# Side-chain swaps in a nanobody directed at a Flavonifractor Uup C-terminal domain protein

The target was an ABC transporter Uup C-terminal domain-containing protein from Flavonifractor, possibly a single domain of it. The site was a largely helical surface rich in aspartate and glutamate, interspersed with leucine, glutamine and aromatic residues.

Target sequence: MGDTLDFPAFPGQPELDGMDRAQLLSCLERIQLMLEHLDELEPEDMDSDAYEVWGERHEALEDLADELQDRLDELE

Starting nanobody (VHH): EVQLVESGGGLVQAGDSLRLSCTASGRISSRYAIAWFRQAPGKEREFVSVIRWSDGSTDYADSVRGRFSISADSAKNTVYLQMNSLKPEDTAVYYCAVSYYLSSSRRFLRGLIQHWGQGTQVTVSS

Computed backbone of the complex, before any changes:
């Protein structure tokens, strides 16, 4: 069983509503760094529980980045 | 960190075919997607096609669907864009980029792209 990453809490939907462009870009940059780190820790065994947990955390960050991009697009 | 190098551009006539290559250095995460974008003079960079590394799933911009085909050779860490039935409107600098592709939203996360290379020029004369 591989180790899982411990990620800090990220803003929820209401907090994102209050962010300006600079704040959204800063949050996106932090997510990018977390995804880069998470990718370095990809478990080798794709059938393992560790791989599944890794993928779920990865997808959660991807989903948040998608929301941030939507909000950035709305401000433009 | 993955680095990508584009190649295969050139000058061709309308109706011709051309194949672009995008070769990656380094380990490619199963969550990565590699996409082609293009930018014509005076226009914004636009999405062309994407392939997900893990399952090979693909998507295309409507303007190229049916004419362009994206594929990967994992043994060579290379993604190809086969461009058939080329039109003058396809003239652009073509770039490849790595990010993530969300099947739920059908969206390539371009806000996470760190680097755009120099690209490869495709010119289609009438």
């Amino acid at each position: 069983m591989g180790d899982t990453l411990d990620f800090p809490a990220f803003p929820g939907q209401p907090e994102l509503d209050g962010m300006d462009r600079a704040q959204l870009l800063s949050c996106l940059e932090r997510i990018q760094l977390m995804l880069e780190h998470l990718d370095e820790l990809e478990p080798e065994d794709m059938d393992s529980d560790a791989y599944e947990v890794w993928g779920e955390r990865h997808e959660a960050l991807e989903d948040l980045a998608d929301e941030l991009q939507d909000r950035l697009d709305e401000l433009e | 960190e993955v680095q990508l190098v584009e190649s295969g551009g050139g000058l061709v006539q309308a109706g011709d075919s051309l194949r672009l290559s995008c070769t990656a250095s380094g380990r490619i995460s199963s969550r990565y997607a590699i996409a082609w974008f293009r930018q014509a003079p005076g226009k914004e960079r636009e999405f062309v096609s994407v392939i997900r590394w893990s399952d090979g799933s693909t998507d295309y911009a409507d303007s190229v669907r049916g004419r362009f085909s994206i594929s990967a050779d994992s043994a060579k860490n290379t993604v190809y864009l086969q461009m058939n039935s080329l039109k003058p409107e396809d003239t652009a600098v073509y770039y490849c980029a790595v990010s993530y592709y969300l099947s739920s939203s059908r969206r390539f996360l371009r806000g996470l792209i760190q680097h755009w290379g120099q690209g490869t020029q495709v010119t289609v004369s009438s």

All structures and effects on binding were computational predictions, not measurements. Numbering is sequential along each chain rather than by an antibody scheme, and residues belong to the nanobody unless assigned to the target.

Initially, CDR1 lay against target D39, E42 and nearby aromatics, while CDR3 reached from target L28 and Q32 to the acidic stretch between target E62 and D73. Each mutant was built from and compared with the current lead, at first the starting nanobody.

## Mutant 1

R31→K + R107→Y was predicted to be severely damaging. In CDR1, R31 had rested against target W54 and H58 and paired with target E62; in CDR3, R107 had formed salt bridges with target D66, D70 and D73. The mutant could not be placed reliably. Losing the charge at 107 was a plausible cause, though neither swap was tested alone.

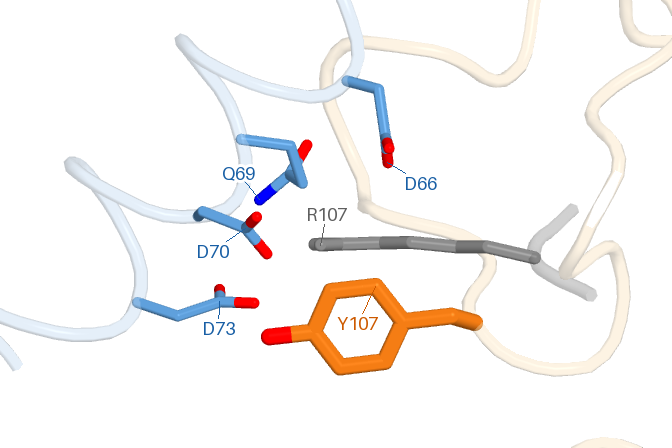
R107→Y overlaid on the earlier pose, with the old side chain gray, the new one orange and target D66, Q69, D70 and D73 blue. Throughout, dashed lines are the polar contacts of just the one model drawn; a bond that most other predictions lack is treated as absent in the text.

## Mutant 2

Y100→H + L102→G came out far behind in the prediction, with no dependable binding geometry. In CDR3, Y100 had lain against target L35, H58 and E62 and hydrogen-bonded to target D39, while L102 had covered target E62 and D66. A smaller ring and a missing side chain probably left this surface poorly filled.

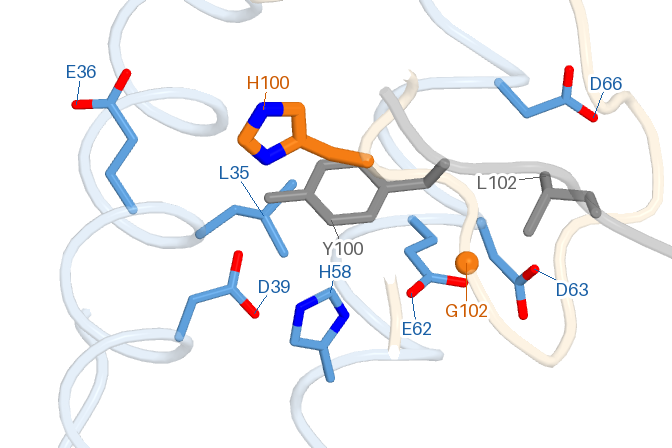
Y100→H + L102→G overlaid on the earlier pose, near target L35, D39, H58, E62 and D66.

## Mutant 3

L102→R + G111→S was predicted to be advantageous and became the current lead. R102 kept leucine's contacts and added salt bridges to target E59, E62 and D63, suggesting that a long, positively tipped chain suited this acidic patch. Further along CDR3, S111 retained the backbone hydrogen bond to target Q69 and added a side-chain bond and packing there.

The backbones of F108 and R110 also engaged target Q69, although L112 drew away from target L28 and A65. Either swap, or both, could have supplied the gain.

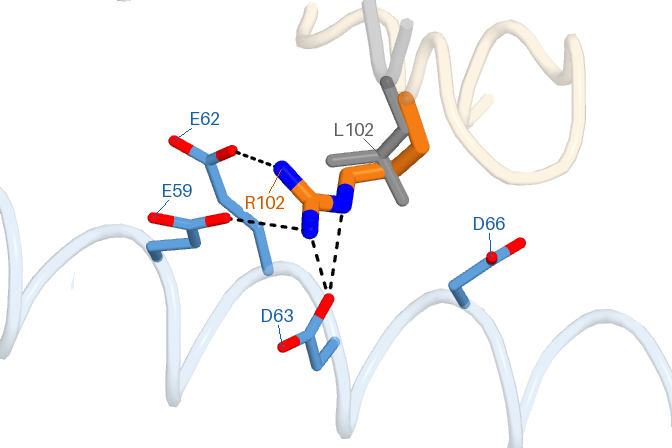
L102→R beside target E59, E62, D63 and D66.

## Mutant 4

The predicted effect of R107→Q + F108→E + L109→K was strongly negative. This CDR3 segment had provided salt bridges from R107 to target D66 and D70, a backbone bond from F108 to target Q69, and contact between L109 and target D66. No credible complex emerged. Removing arginine and adding glutamate near an acidic helix may have outweighed the new lysine.

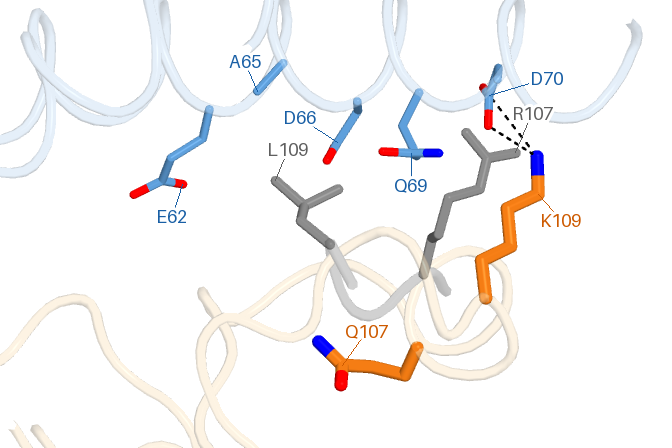
R107→Q + L109→K with target E62, A65, D66, Q69 and D70.

## Mutant 5

S29→K + R102→W was expected to reduce affinity sharply, and the nanobody's position became uncertain. S29 in CDR1 had hydrogen-bonded to target D39 and E42, where lysine may have been too long despite its complementary charge. Tryptophan, bulky and neutral, could not reproduce the salt bridges of R102.

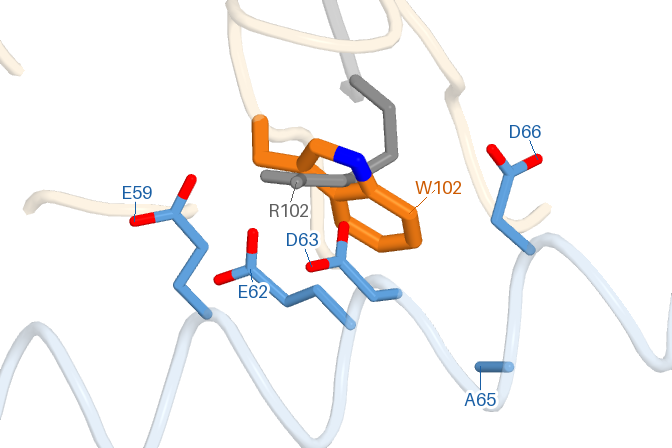
R102→W superimposed on the earlier pose, near target E59, E62, D63 and D66.

## Mutant 6

R31→A + S105→E fell far behind in the prediction and gave no reliable arrangement. Alanine lacked the reach and charge with which R31 had engaged target W54, H58 and E62. In CDR3, S105 had hydrogen-bonded to target D66, which would probably repel a glutamate.

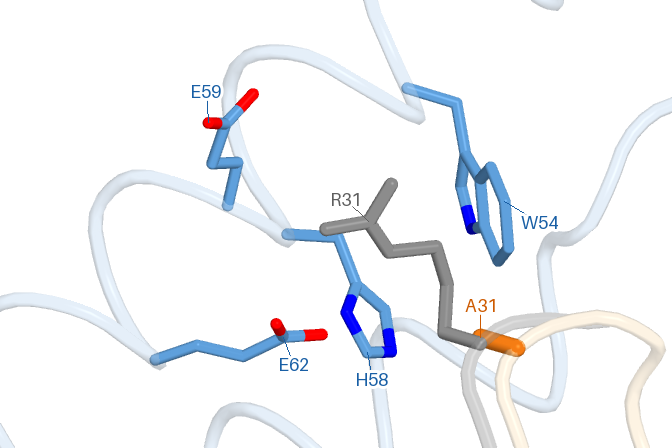
R31→A with target W54, H58, E59 and E62.

## Mutant 7

For R107→P + L112→F + I113→V, the predicted damage was large. R107 had been paired with target D66 and D70, L112 had packed and backbone-bonded against target Q32, and I113 had only grazed that residue. Proline removed a charge and may have distorted CDR3, but the complex was too uncertain to show new contacts.

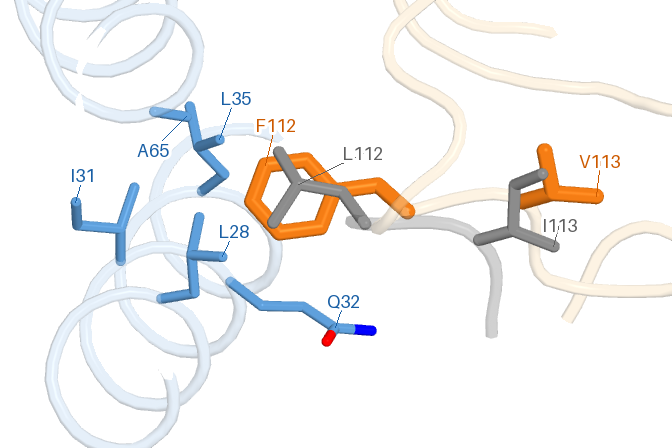
L112→F + I113→V near target L28, I31, Q32, L35 and A65.

## Mutant 8

R107→L + S111→R came out behind in the prediction. L107 made no persistent contact in place of arginine's salt bridges. R111 lay against target L28, Q69 and L72, but gave up serine's hydrogen bonds and approached the like charge of target R21, suggesting that this end of the site did not welcome a cation. L112 regained target L28, whereas R102 lost its bridge to target E59 and S105 its bond to target D66.

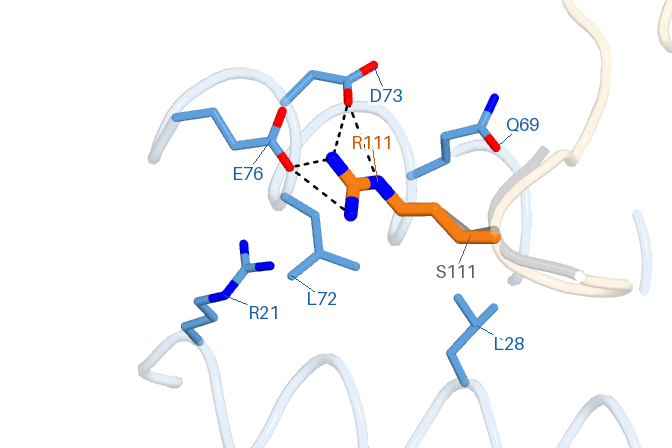
S111→R among target R21, L28, Q69 and L72.

## Mutant 9

S30→A + R107→L + L109→M had a strongly negative predicted effect. The swaps removed the CDR1 hydroxyl that had bonded to target E42 and Y51, removed the charge facing target D66 and D70, and replaced the leucine resting on target D66. No trustworthy pose remained; the loss of R107 was again a reasonable suspect.

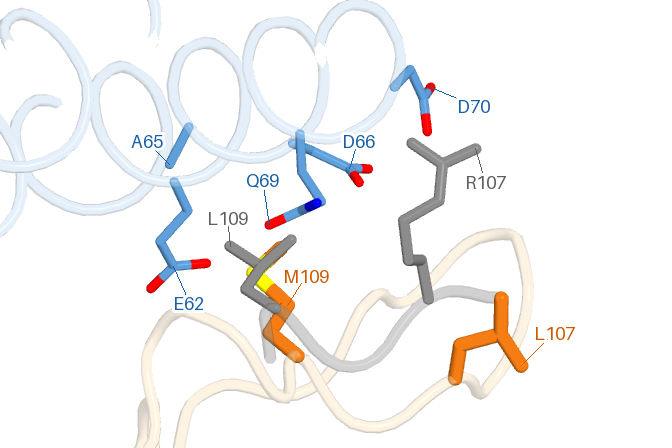
R107→L + L109→M beside target E62, A65, D66, Q69 and D70.

## Mutant 10

R31→K + Y100→L + L112→K was expected to reduce affinity greatly, leaving the binding mode unresolved. R31 and Y100 had both contacted target H58 and E62, and L112 had adjoined target Q32. Leucine could not supply tyrosine's hydrogen bond to target D39, and the lysines may have fitted less well than their predecessors.

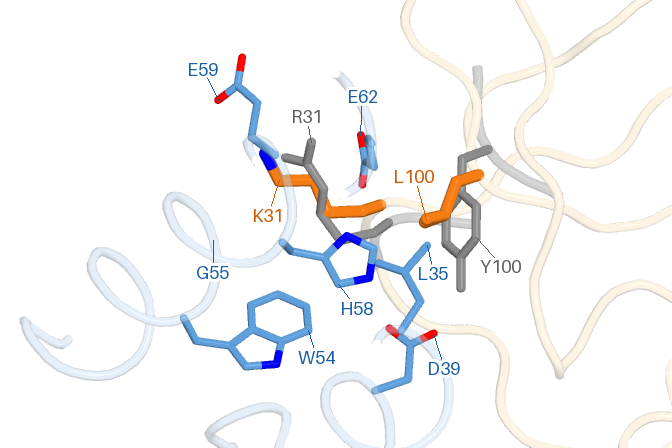
Y100→L + R31→K overlaid on the earlier pose, with target L35, D39, W54, H58 and E62.

## Mutant 11

The prediction put S30→E + R102→K + R110→Y far behind, without a convincing placement. Glutamate replaced a serine bonded to target E42, making repulsion a likely contributor. K102 preserved the charge that had faced target E59, E62 and D63, and R110 in CDR3 had bonded to target Q69 only through its backbone, so their roles were unclear.

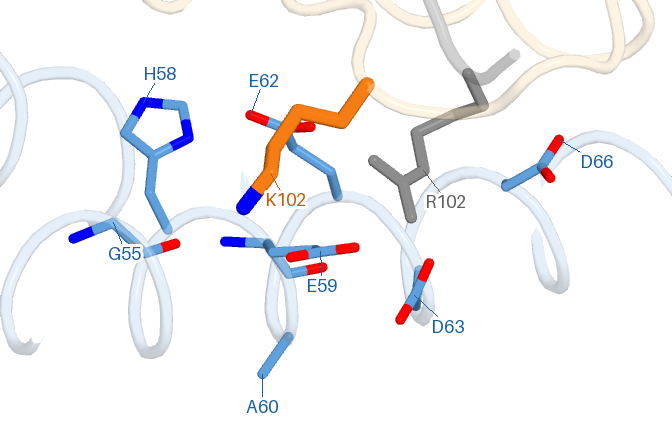
R102→K superimposed on the earlier pose, beside target E59, E62, D63 and D66.

## Mutant 12

Y100→H + L109→F + L112→N was predicted to be highly damaging. These CDR3 positions had supplied packing: Y100 against target L35, H58 and E62, L109 against target D66, and L112 against target Q32. Changing their shapes together may have spoiled the fit, although new contacts could not be assigned.

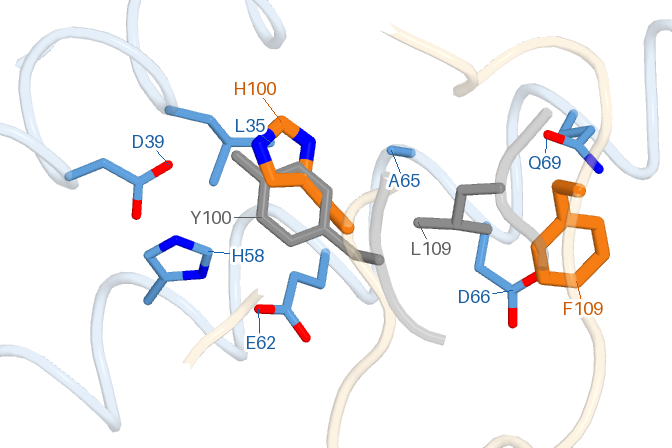
Y100→H + L109→F overlaid on the earlier pose, near target L35, D39, H58, E62 and D66.

## Mutant 13

With Y32→F + R107→Y + I113→V, the predicted effect was strongly negative, and no pose was well supported. The swaps at Y32, which had touched target D39 from CDR1, and at the peripheral I113 were conservative. Losing the R107 salt bridges seemed the likelier cause, though this was not isolated.

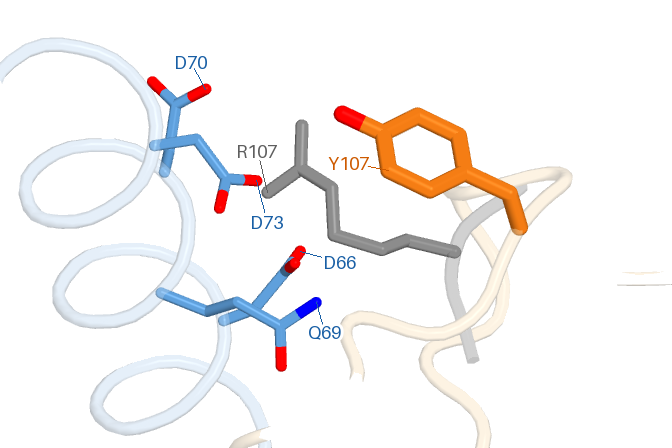
R107→Y superimposed on the earlier pose, with target D66, Q69, D70 and D73.

## Mutant 14

S30→A + Y32→K + R102→K was expected to enhance affinity, and all three swaps passed into the current lead. Where tyrosine had merely leaned on target D39, K32 formed a salt bridge, a plausible source of the gain. A30 lost the hydroxyl's bonds but kept the backbone bond to target E42. K102 retained its packing and the bridges to target E62 and D63, though not E59, and L112 regained target L28.

S30→A and R102→K had appeared in mutants 9 and 11, respectively, illustrating that a poor combination can contain usable swaps.

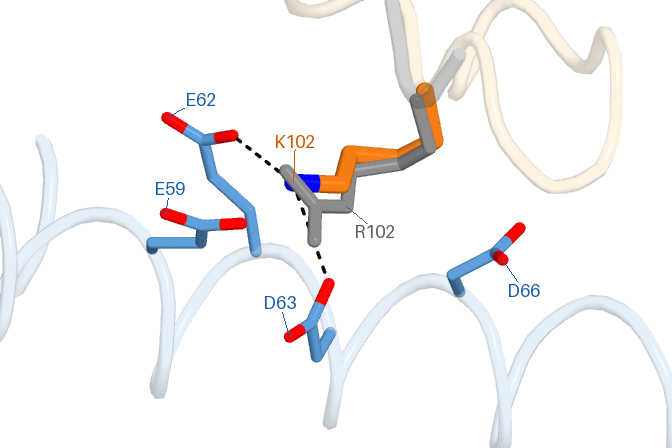
R102→K with target E59, E62, D63 and D66.

## Mutant 15

R27→T + Y100→N + R110→Y came out far behind in the prediction. T27 in CDR1 lost arginine's salt bridge to target E42, N100 only brushed target H58 and E62, and Y110 lost the backbone bond to target Q69. The nanobody shifted, separating S29 from target D39 and breaking the bond from A30 to target E42. The replaced residues may therefore have helped position their neighbours.

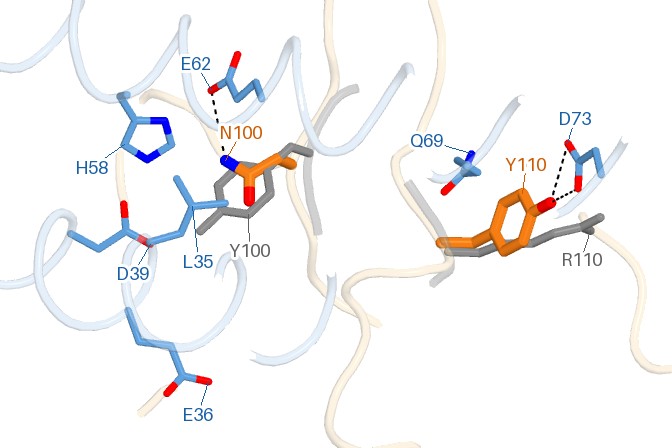
Y100→N + R110→Y near target L35, D39, H58, E62 and Q69.

## Mutant 16

S29→P + K32→R was expected to reduce affinity. R32 preserved the salt bridge to target D39, whereas P29 still touched that residue but lost serine's hydrogen bonds. Backbone bonds from A30 to target E42 and from F108 and R110 to target Q69 also disappeared. New contact between L109 and target A65 apparently did not compensate.

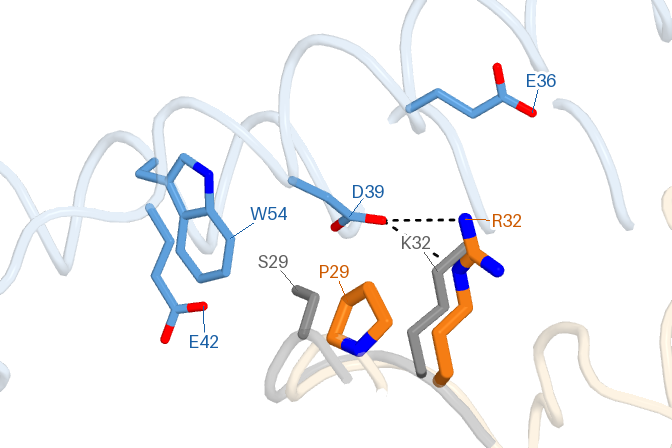
S29→P + K32→R beside target E36, D39, E42 and W54.

## Mutant 17

For Y100→I + R107→Y, the predicted effect was strongly negative, with no reliable docking geometry. Isoleucine lacked the ring and hydroxyl that had spanned target L35, D39, H58 and E62, while tyrosine offered no charge to target D66 and D70. Both parts of the CDR3 interface were probably disturbed.

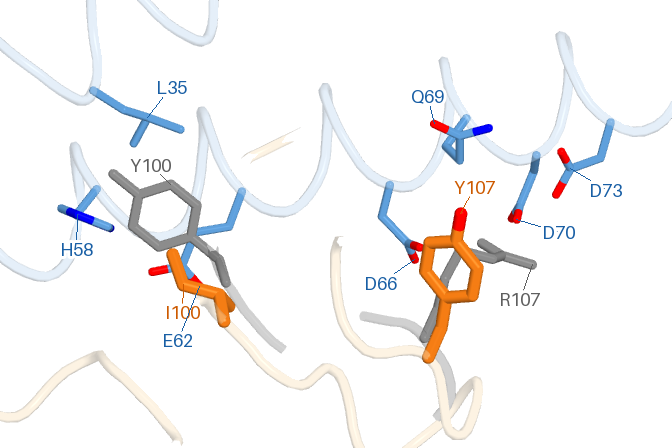
Y100→I + R107→Y with target L35, H58, E62, D66 and D70.

## Mutant 18

K32→Y + K102→L + S111→G was predicted to be severely damaging. These reversions left only A30 different from the start. Y32 scarcely reached target D39, L102 kept its packing without salt bridges, and G111 only skimmed target L28 and Q69. S29 also lost target D39, and A30 its bond to target E42. The result supported a joint contribution from the two lysines and the serine.

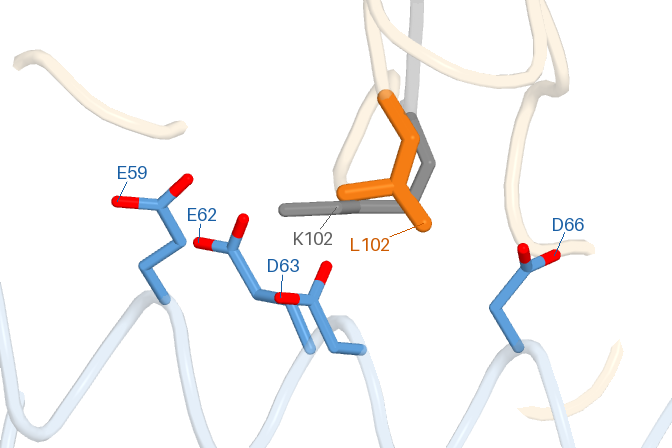
K102→L beside target E59, E62, D63 and D66.

## Mutant 19

R31→K + S111→V came out behind in the prediction. K31 stayed against target W54 and H58 but lost the hydrogen bond to target H58, contact with target E59 and the bridge to target E62, suggesting that charge alone did not replace arginine's broad head group. V111 kept its packing and backbone bond but lacked serine's side-chain bond to target Q69. Although K102 gained a bridge to target E59, S29 and A30 lost their bonds to target E42, and R107 its packing against target D70.

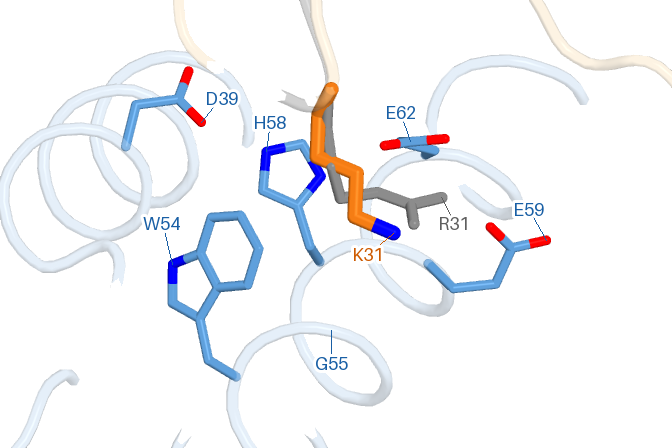
R31→K among target W54, H58, E59 and E62.

## The resulting design and the target's preferences

Mutant 14 was the best overall, carrying S30→A + Y32→K + L102→K + G111→S relative to the start. It came out far ahead of the starting nanobody in the prediction, and its interface was modelled with moderate confidence.

Final sequence: EVQLVESGGGLVQAGDSLRLSCTASGRISARKAIAWFRQAPGKEREFVSVIRWSDGSTDYADSVRGRFSISADSAKNTVYLQMNSLKPEDTAVYYCAVSYYKSSSRRFLRSLIQHWGQGTQVTVSS

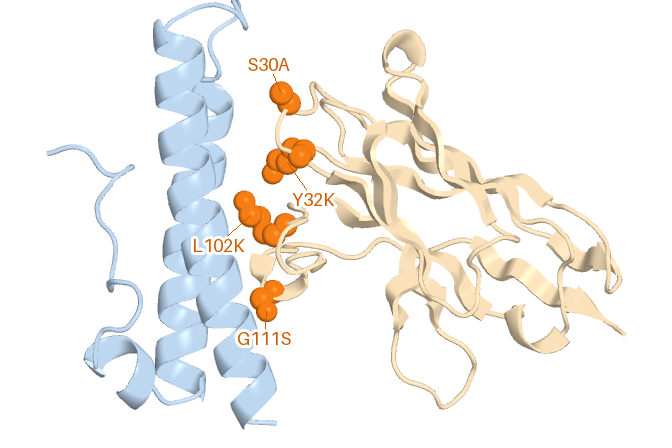
The final complex, with the target pale blue, the nanobody pale orange and side chains differing from the start as orange spheres.

Because swaps always came in combination, preferences at single positions remained inferences. The predictions favored positive side chains aimed at particular carboxylates: R27 at target E42, R31 at target E62, K32 at target D39, lysine or arginine at 102 facing target E62 and D63, and R107 at target D66 and D70. They also favored tyrosine at 100 for packing and hydrogen bonding, serines at 29 and 111 for short polar contacts, and leucines at 109 and 112.

Every mutant that replaced R31, Y100 or R107 fell behind, even when the replacement was chemically similar. The predictions likewise argued against glutamate at 30, 105 or 108, lysine or proline at 29, and arginine at 111 near target R21. Overall, they favored matching the target's negative charges locally while preserving the central tyrosine and the hydrogen bonds to target E42 and Q69.